# A nanobody against a Lactobacillaceae tail assembly chaperone

An asparagine on one helix of the target, a tail assembly chaperone from Lactobacillaceae, meets the starting nanobody's CDR3 loop through both hydrogen bonds and aromatic packing.

Target sequence: MLKLDLRNKDGKVEHFQETFVPALKLIEGLKLTPENFPDLDESDWMEKNAEFMASCFEDKSVTKQRILDGVAAWDFNKVFNTFNQQLFGIDPKKVAASESAEKKH

Starting nanobody: QVQLQESGGGLVQAGGSLRVSCAASGRTLRIPNTAWFRQAPGKEREFLAAMSVGGKAYYGDSVRGRFTISRDYAKNSVDLQLDGLRPEDTAVYYCAATFGGFRLDREENWYYWGQGTQVTVSS

Computed backbone of the complex, before any changes:
């Protein structure tokens, strides 16, 4: 499950989630490397990271611009890393809790 | 949350070698971009080497030809081979990881950090 929290124009936090993300997104994410994009500067990387996160949602309201507007400047690195942790990394402690909740349905 | 665990530090005589290893928590975590830094007492943290998720190695100037970063897919670890050690290499060696890829030599671009492993080089 992918989760993303974005502040809206009224200052309220909206909660977005995806329960299905195609395996193609793993491939796309793994290719976001400095050697594949050597000419990108810091702002280019921020936009590319936001574009990737948005592309993981079927909800079309989650766009690159919505993410760049809705994540505090000082949190962007944290948001990007925790997003990718959800997509690529599995913490055994979190997996055990999530699997229990999902299987109880 | 990703937790990084360094191992392989210790005491070694000048001219010797050590291998330090960095493993992420859990067997299923993919290895993100991973770096090694070090910090001697009273000094700023220094970039040593990084391995991108794509497998490319990047090295800091201070370790030219002496340190080698590598990925062990069987152990799901990123290792730093420390050769030709000098007393000046005495420091705490830190593993760091991040999914973003901008300017891998800057410590502020690394999100996950281990607690460090001590390397002490006696004369």
């Amino acid at each position: 499950m992918l989760k993303l929290d974005l502040r809206n124009k009224d200052g309220k936090v909206e909660h977005f989630q995806e329960t299905f993300v195609p395996a193609l997104k793993l491939i796309e994410g793994l290719k976001l490397t400095p050697e594949n994009f050597p000419d990108l500067d810091e702002s280019d990387w921020m936009e590319k990271n936001a574009e990737f996160m948005a592309s993981c949602f079927e909800d079309k309201s989650v766009t690159k611009q919505r993410i760049l507007d809705g994540v505090a400047a000082w949190d962007f690195n944290k948001v990007f890393n925790t997003f990718n942790q959800q997509l690529f990394g599995i913490d055994p402690k979190k997996v055990a809790a999530s699997e229990s909740a999902e299987k109880k349905h | 949350q990703v937790q990084l665990q360094e191992s392989g530090g210790g005491l070694v005589q000048a001219g010797g070698s050590l291998r330090v290893s960095c493993a992420a928590s859990g067997r299923t975590l993919r290895i993100p971009n991973t770096a090694w830094f070090r910090q001697a007492p009273g000094k700023e943290r220094e970039f040593l080497a990084a391995m991108s998720v794509g497998g490319k190695a990047y090295y800091g100037d201070s370790v030219r030809g002496r340190f080698t970063i590598s990925r062990d897919y069987a152990k799901n670890s990123v290792d730093l081979q420390l050769d030709g050690l000098r007393p000046e290499d005495t420091a705490v060696y830190y593993c760091a990881a991040t999914f973003g890829g901008f300017r891998l030599d800057r410590e502020e671009n690394w999100y996950y950090w281990g607690q460090g492993t001590q390397v002490t080089v006696s004369s």

That residue is target Asn81. Elsewhere, the binder's CDR2 gathers around target Glu35, and CDR1 lies against target Leu30, Phe88 and Ile90. Numbering runs sequentially along each chain, without an antibody scheme. Every structure and effect on binding described here is computed rather than measured.

## The CDR3 aromatics and a CDR2 glycine

Q: What does Gly54Arg/Phe102Asn do to the starting nanobody?

A: It makes a far poorer predicted binder. In the parent sequence, Gly54 of CDR2 grazes target Thr33 and Glu35, while Phe102 of CDR3 rests against target Asp41, Glu42 and Trp45. The variant cannot be placed reliably, and either added bulk or lost packing could be responsible.

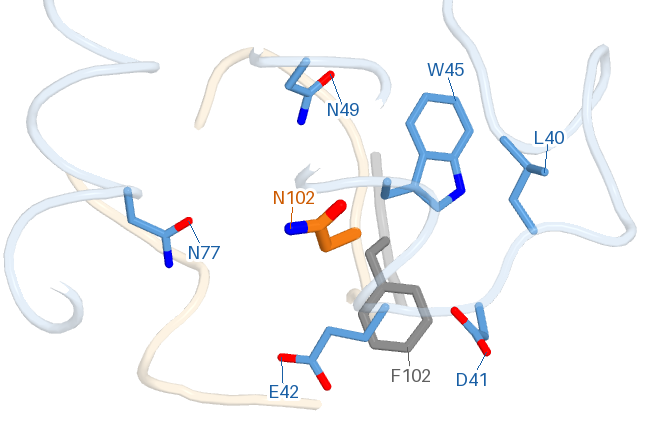
Phe102Asn, with the old side chain in gray, the new in orange, and target residues including Asp41, Glu42 and Trp45 in blue. The close-ups each come from a single predicted structure, whose polar contacts are dashed; the text counts only contacts that most of the models share.

Q: How does Phe102Asn/Tyr111Arg fare?

A: This too is a much poorer predicted binder, with no dependable pose. Both changes remove CDR3 rings. Tyr111 lies against target Lys78, Asn81 and Thr82, where an arginine might be repelled by the lysine.

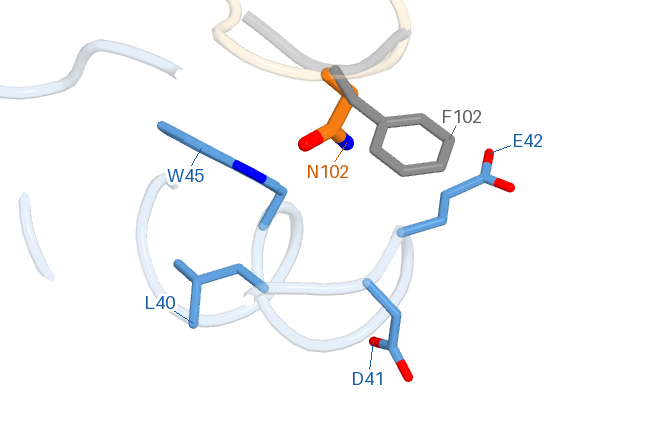
Phe102Asn, overlaid on the parent's pose, beside target Leu40, Asp41, Glu42 and Trp45.

Q: What follows from Tyr112Gly alone?

A: Predicted binding falls sharply. The CDR3 tyrosine packs against target Asn81 and Gln85, hydrogen bonding to Gln85 and the Asn81 backbone. Glycine has no side chain to do this and may loosen the loop, which would explain the uncertain pose.

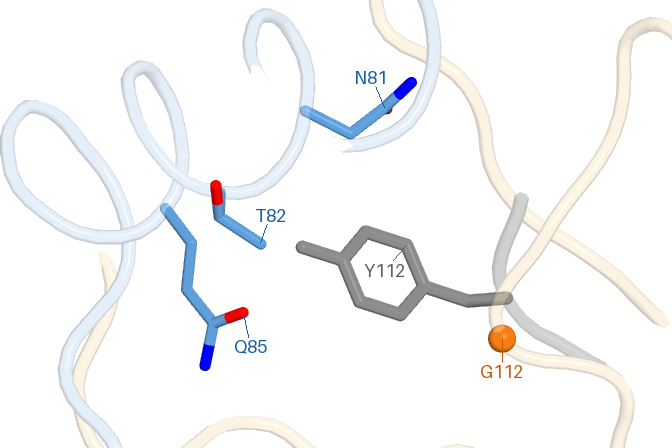
Tyr112Gly, superimposed on the parent's pose, with target Asn81, Thr82 and Gln85.

## The hydrophobic patch and the Asn81 helix

Q: What is the effect of Leu29Tyr/Arg30Trp/Gly54Glu?

A: The variant is a far poorer predicted binder, without a settled pose. In the parent's CDR1, Leu29 brushes target Ile90, and Arg30 lies on target Leu30 and Phe88. Large rings may crowd this patch, and the new glutamate may repel target Glu35, but the effects cannot be separated.

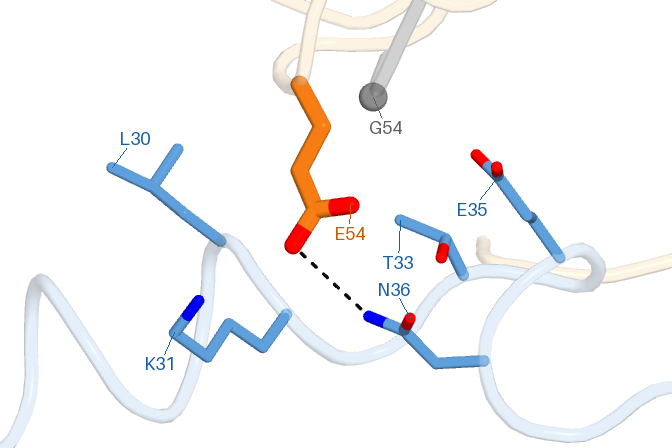
Gly54Glu near target Leu30, Lys31, Thr33, Glu35 and Asn36.

Q: How does Tyr111His compare with the parent sequence?

A: It is a much poorer predicted binder and has no reliable placement. Histidine keeps a ring, but a smaller, more polar one. Tyrosine's broader face probably suits the surface formed by target Lys78, Asn81 and Thr82.

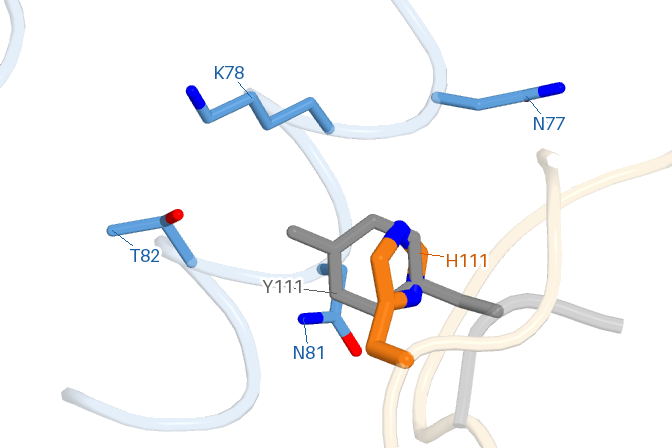
Tyr111His beside target Asn77, Lys78, Asn81 and Thr82.

Q: What happens with Arg30Ser/Ile31Phe/Thr98Asn?

A: The result is a poorer predicted binder. Serine lacks Arg30's reach toward the hydrophobic patch, and asparagine may disturb the hydrogen bond from CDR3's Thr98 to target Asn81. Binder Ile31 has no stable contact in this parent. With the new pose uncertain, no single cause stands out.

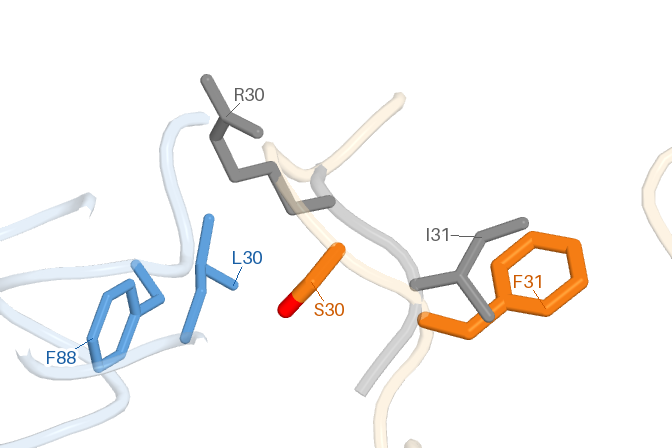
Arg30Ser/Ile31Phe with target Leu30 and Phe88.

Q: And with Ser52Lys/Thr98Gln/Tyr111Gln?

A: Modelled binding is far weaker, and no trustworthy pose emerges. Binder Ser52 and Thr98 hydrogen bond to target Glu35 and Asn81, respectively. Longer side chains may overshoot these partners, despite lysine's complementary charge, though losing the Tyr111 ring could be enough by itself.

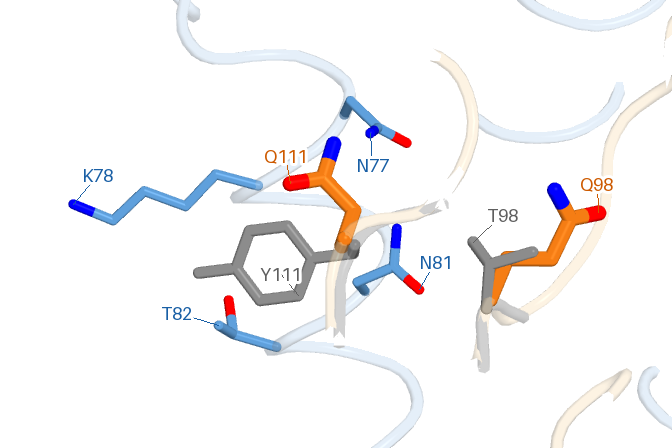
Thr98Gln/Tyr111Gln, set on the parent's pose, with target Asn77, Lys78, Asn81 and Thr82.

## Along CDR1

Q: What does Pro32Leu do?

A: It gives a far better predicted binder and becomes the parent sequence. Neither side chain contacts the target steadily. However, neighboring Ile31 now settles onto target Leu30 and Phe88, while binder Arg30 leaves Phe88 and binder Phe102 leaves target Glu42. Removing proline's backbone constraint plausibly lets CDR1 present a nonpolar side chain to the nonpolar patch.

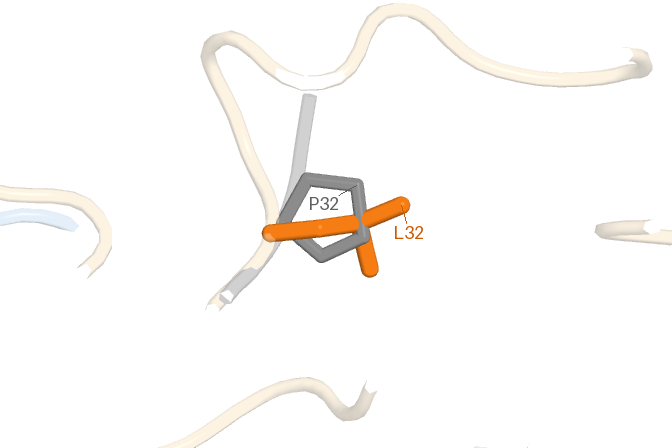
Pro32Leu, with no target residue near enough to draw.

Q: What comes of adding Thr28Ile/Thr34Val?

A: This is a better predicted binder, and both changes are carried forward. In the current parent, neither threonine holds a steady target contact. Ile28 now packs against target Ile90, and binder Tyr112 gains packing on target Asn81. The hydrophobic pairing is a likely contributor, although Val34, still without a stable contact, may help indirectly.

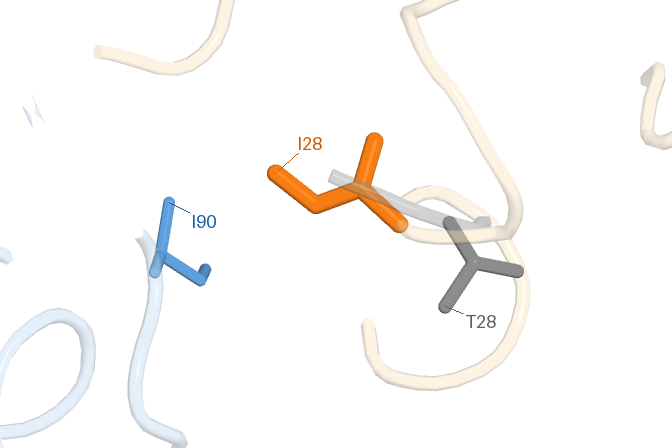
Thr28Ile beside target Ile90.

## Around target Glu35 and Gln85

Q: How does Val53Ser/Phe99Tyr perform?

A: It is a far poorer predicted binder. Val53 of CDR2 packs against target Leu30, whereas serine only skims Leu30 and Thr33. In CDR3, Tyr99 keeps phenylalanine's backbone hydrogen bond to target Asn81 and its packing on Asn81, Asn84, Gln85 and Phe88. Lost hydrophobic contact is the visible difference, but burying a new hydroxyl could also carry a cost.

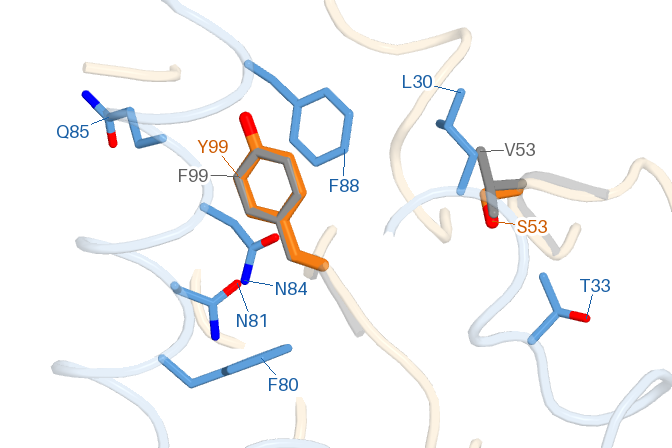
Val53Ser/Phe99Tyr among target residues including Leu30, Asn81, Gln85 and Phe88.

Q: Where does Gly54Asn/Tyr58Val lead?

A: It leads to a much poorer predicted binder. Asn54 gains hydrogen bonds to target Thr33 and Glu35, but Val58 loses tyrosine's bonds to the Glu35 side chain and backbone, and binder Val53 comes off target Leu30. The new polar contacts apparently fail to repay these losses in CDR2.

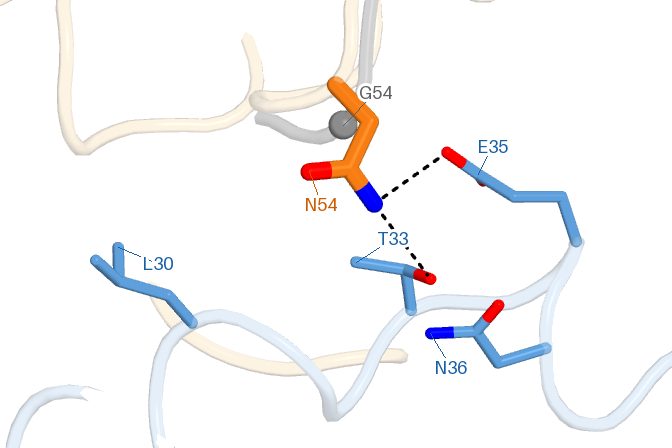
Gly54Asn with target Leu30, Thr33, Glu35 and Asn36.

Q: What about Ser52His/Tyr111His/Tyr112Val?

A: Expected binding drops steeply, and the pose is unresolved. The changes remove the serine that bonds to target Glu35 and the tyrosines that cover target Lys78, Asn81 and Gln85. This agrees with the earlier single changes at those tyrosines but says little about Ser52 itself.

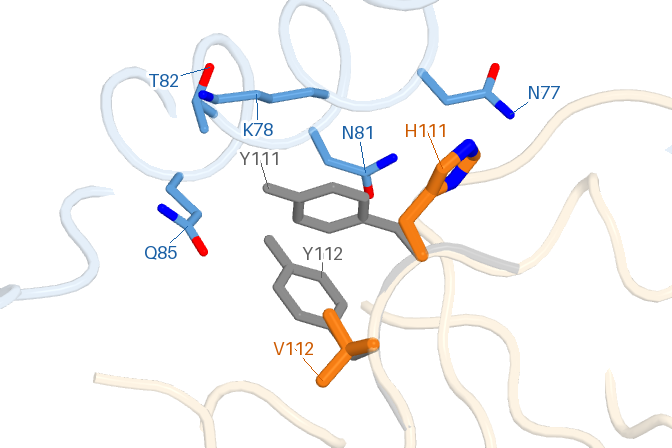
Tyr111His/Tyr112Val, overlaid on the parent's pose, near target residues including Lys78, Asn81 and Gln85.

Q: How does the nanobody respond to Ser52Tyr/Lys56Asp?

A: It becomes a far poorer predicted binder, with no convincing placement. Ser52 hydrogen bonds to target Glu35, and Lys56 leans on it. Tyrosine may be too large here, and aspartate would put one negative charge beside another.

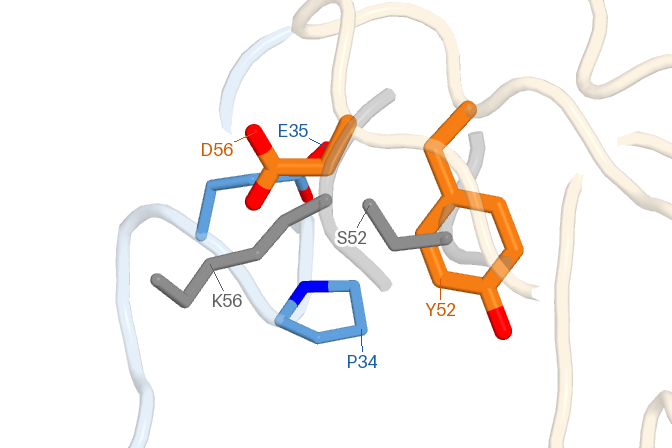
Ser52Tyr/Lys56Asp beside target Pro34 and Glu35.

## The CDR3 backbone and its surroundings

Q: What does Trp110Phe do by itself?

A: Predicted binding is about the same, so the parent sequence stays. Neither ring touches the target consistently. Binder Ile31, Tyr58 and Phe102 gain packing on target Ile90, Pro34 and Asp41, respectively, while binder Tyr112 loses packing on target Gln85, with no clear net benefit.

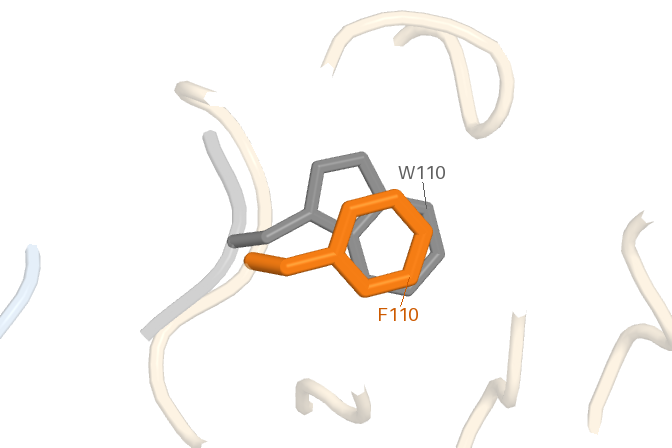
Trp110Phe, with no target residue close enough to show.

Q: What results from Gly54Ala/Gly101Asp?

A: The variant is a much poorer predicted binder and lacks a reliable pose. The backbone of binder Gly101 hydrogen bonds to target Trp45 and the backbone of target Leu32, an approach that may leave no room for aspartate. Alanine at binder position 54, near target Thr33 and Glu35, could also contribute.

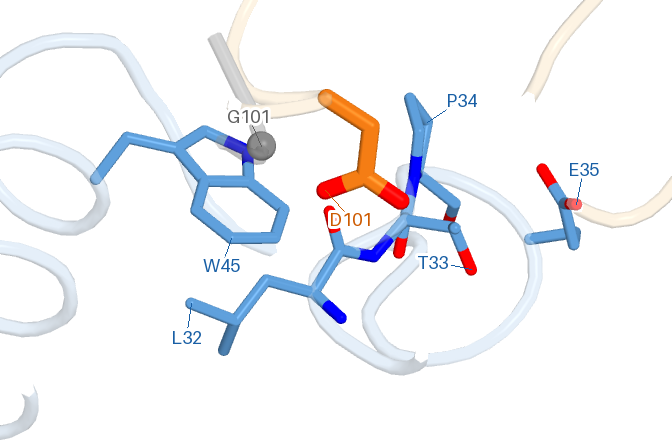
Gly101Asp, placed on the parent's pose, near target residues including Leu32 and Trp45.

Q: How does Phe102Gly/Glu108Ser/Trp110Phe fare?

A: It is a better predicted binder, and all three changes are kept. In this parent, Phe102 rests on target Asn77 and Phe80, whereas glycine only grazes target Pro34 and Trp45. Ser108 retains glutamate's backbone hydrogen bond to Asn77, which Phe110 lightly touches. These contacts do not explain the gain. Since Trp110Phe alone is neutral, the other changes or the combination may let CDR3 sit more comfortably.

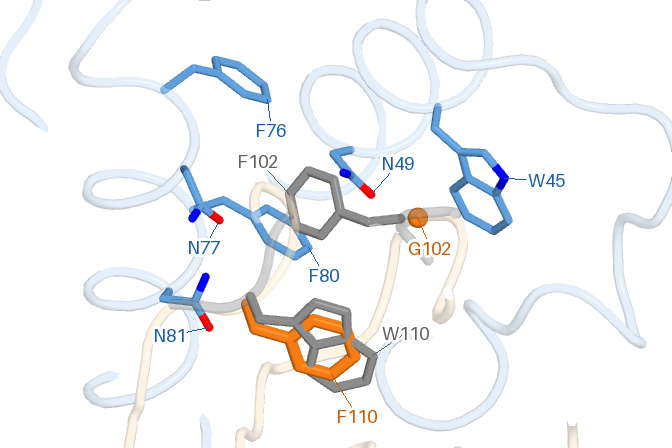
Phe102Gly/Trp110Phe among target residues including Trp45, Asn49, Asn77 and Phe80.

## The whole interface

The best design carries Thr28Ile/Pro32Leu/Thr34Val/Phe102Gly/Glu108Ser/Trp110Phe. It is a far better predicted binder than the starting nanobody, with a confidently modelled interface.

Final nanobody: QVQLQESGGGLVQAGGSLRVSCAASGRILRILNVAWFRQAPGKEREFLAAMSVGGKAYYGDSVRGRFTISRDYAKNSVDLQLDGLRPEDTAVYYCAATFGGGRLDRESNFYYWGQGTQVTVSS

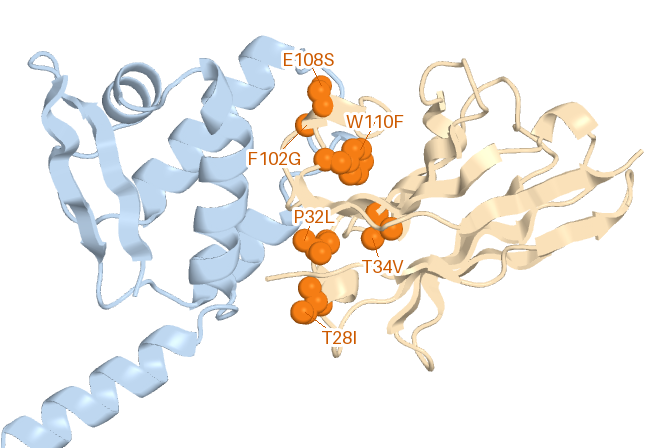
The final complex, with the target pale blue, the binder pale orange, and side chains that differ from the start as orange spheres.

Along the target's Asn81 helix, the predictions favor aromatic packing from binder Phe99, Tyr111 and Tyr112, supported by a hydrogen bond from Thr98. The evidence is most direct for the tyrosines. On the hydrophobic patch of target Leu30, Phe88 and Ile90, they favor the binder's aliphatic Ile28, Ile31 and Val53, with leucine rather than proline at binder position 32.

Around target Glu35, the preferred binder residues are small, polar Ser52, positive Lys56 and hydrogen-bonding Tyr58, with glycine at 54. In the final CDR3, Gly101 bonds through its backbone to target Leu32 and Asn49, Leu104 covers target Pro34, and Arg106 forms a salt bridge with target Glu42. Binder position 102 needs no ring in this setting.

The predictions argue against shrinking Tyr111 or Tyr112. Less directly, because those changes come in combinations, they also disfavor bulk or negative charge near target Glu35, polar replacements on the hydrophobic patch, and aspartate in place of binder Gly101.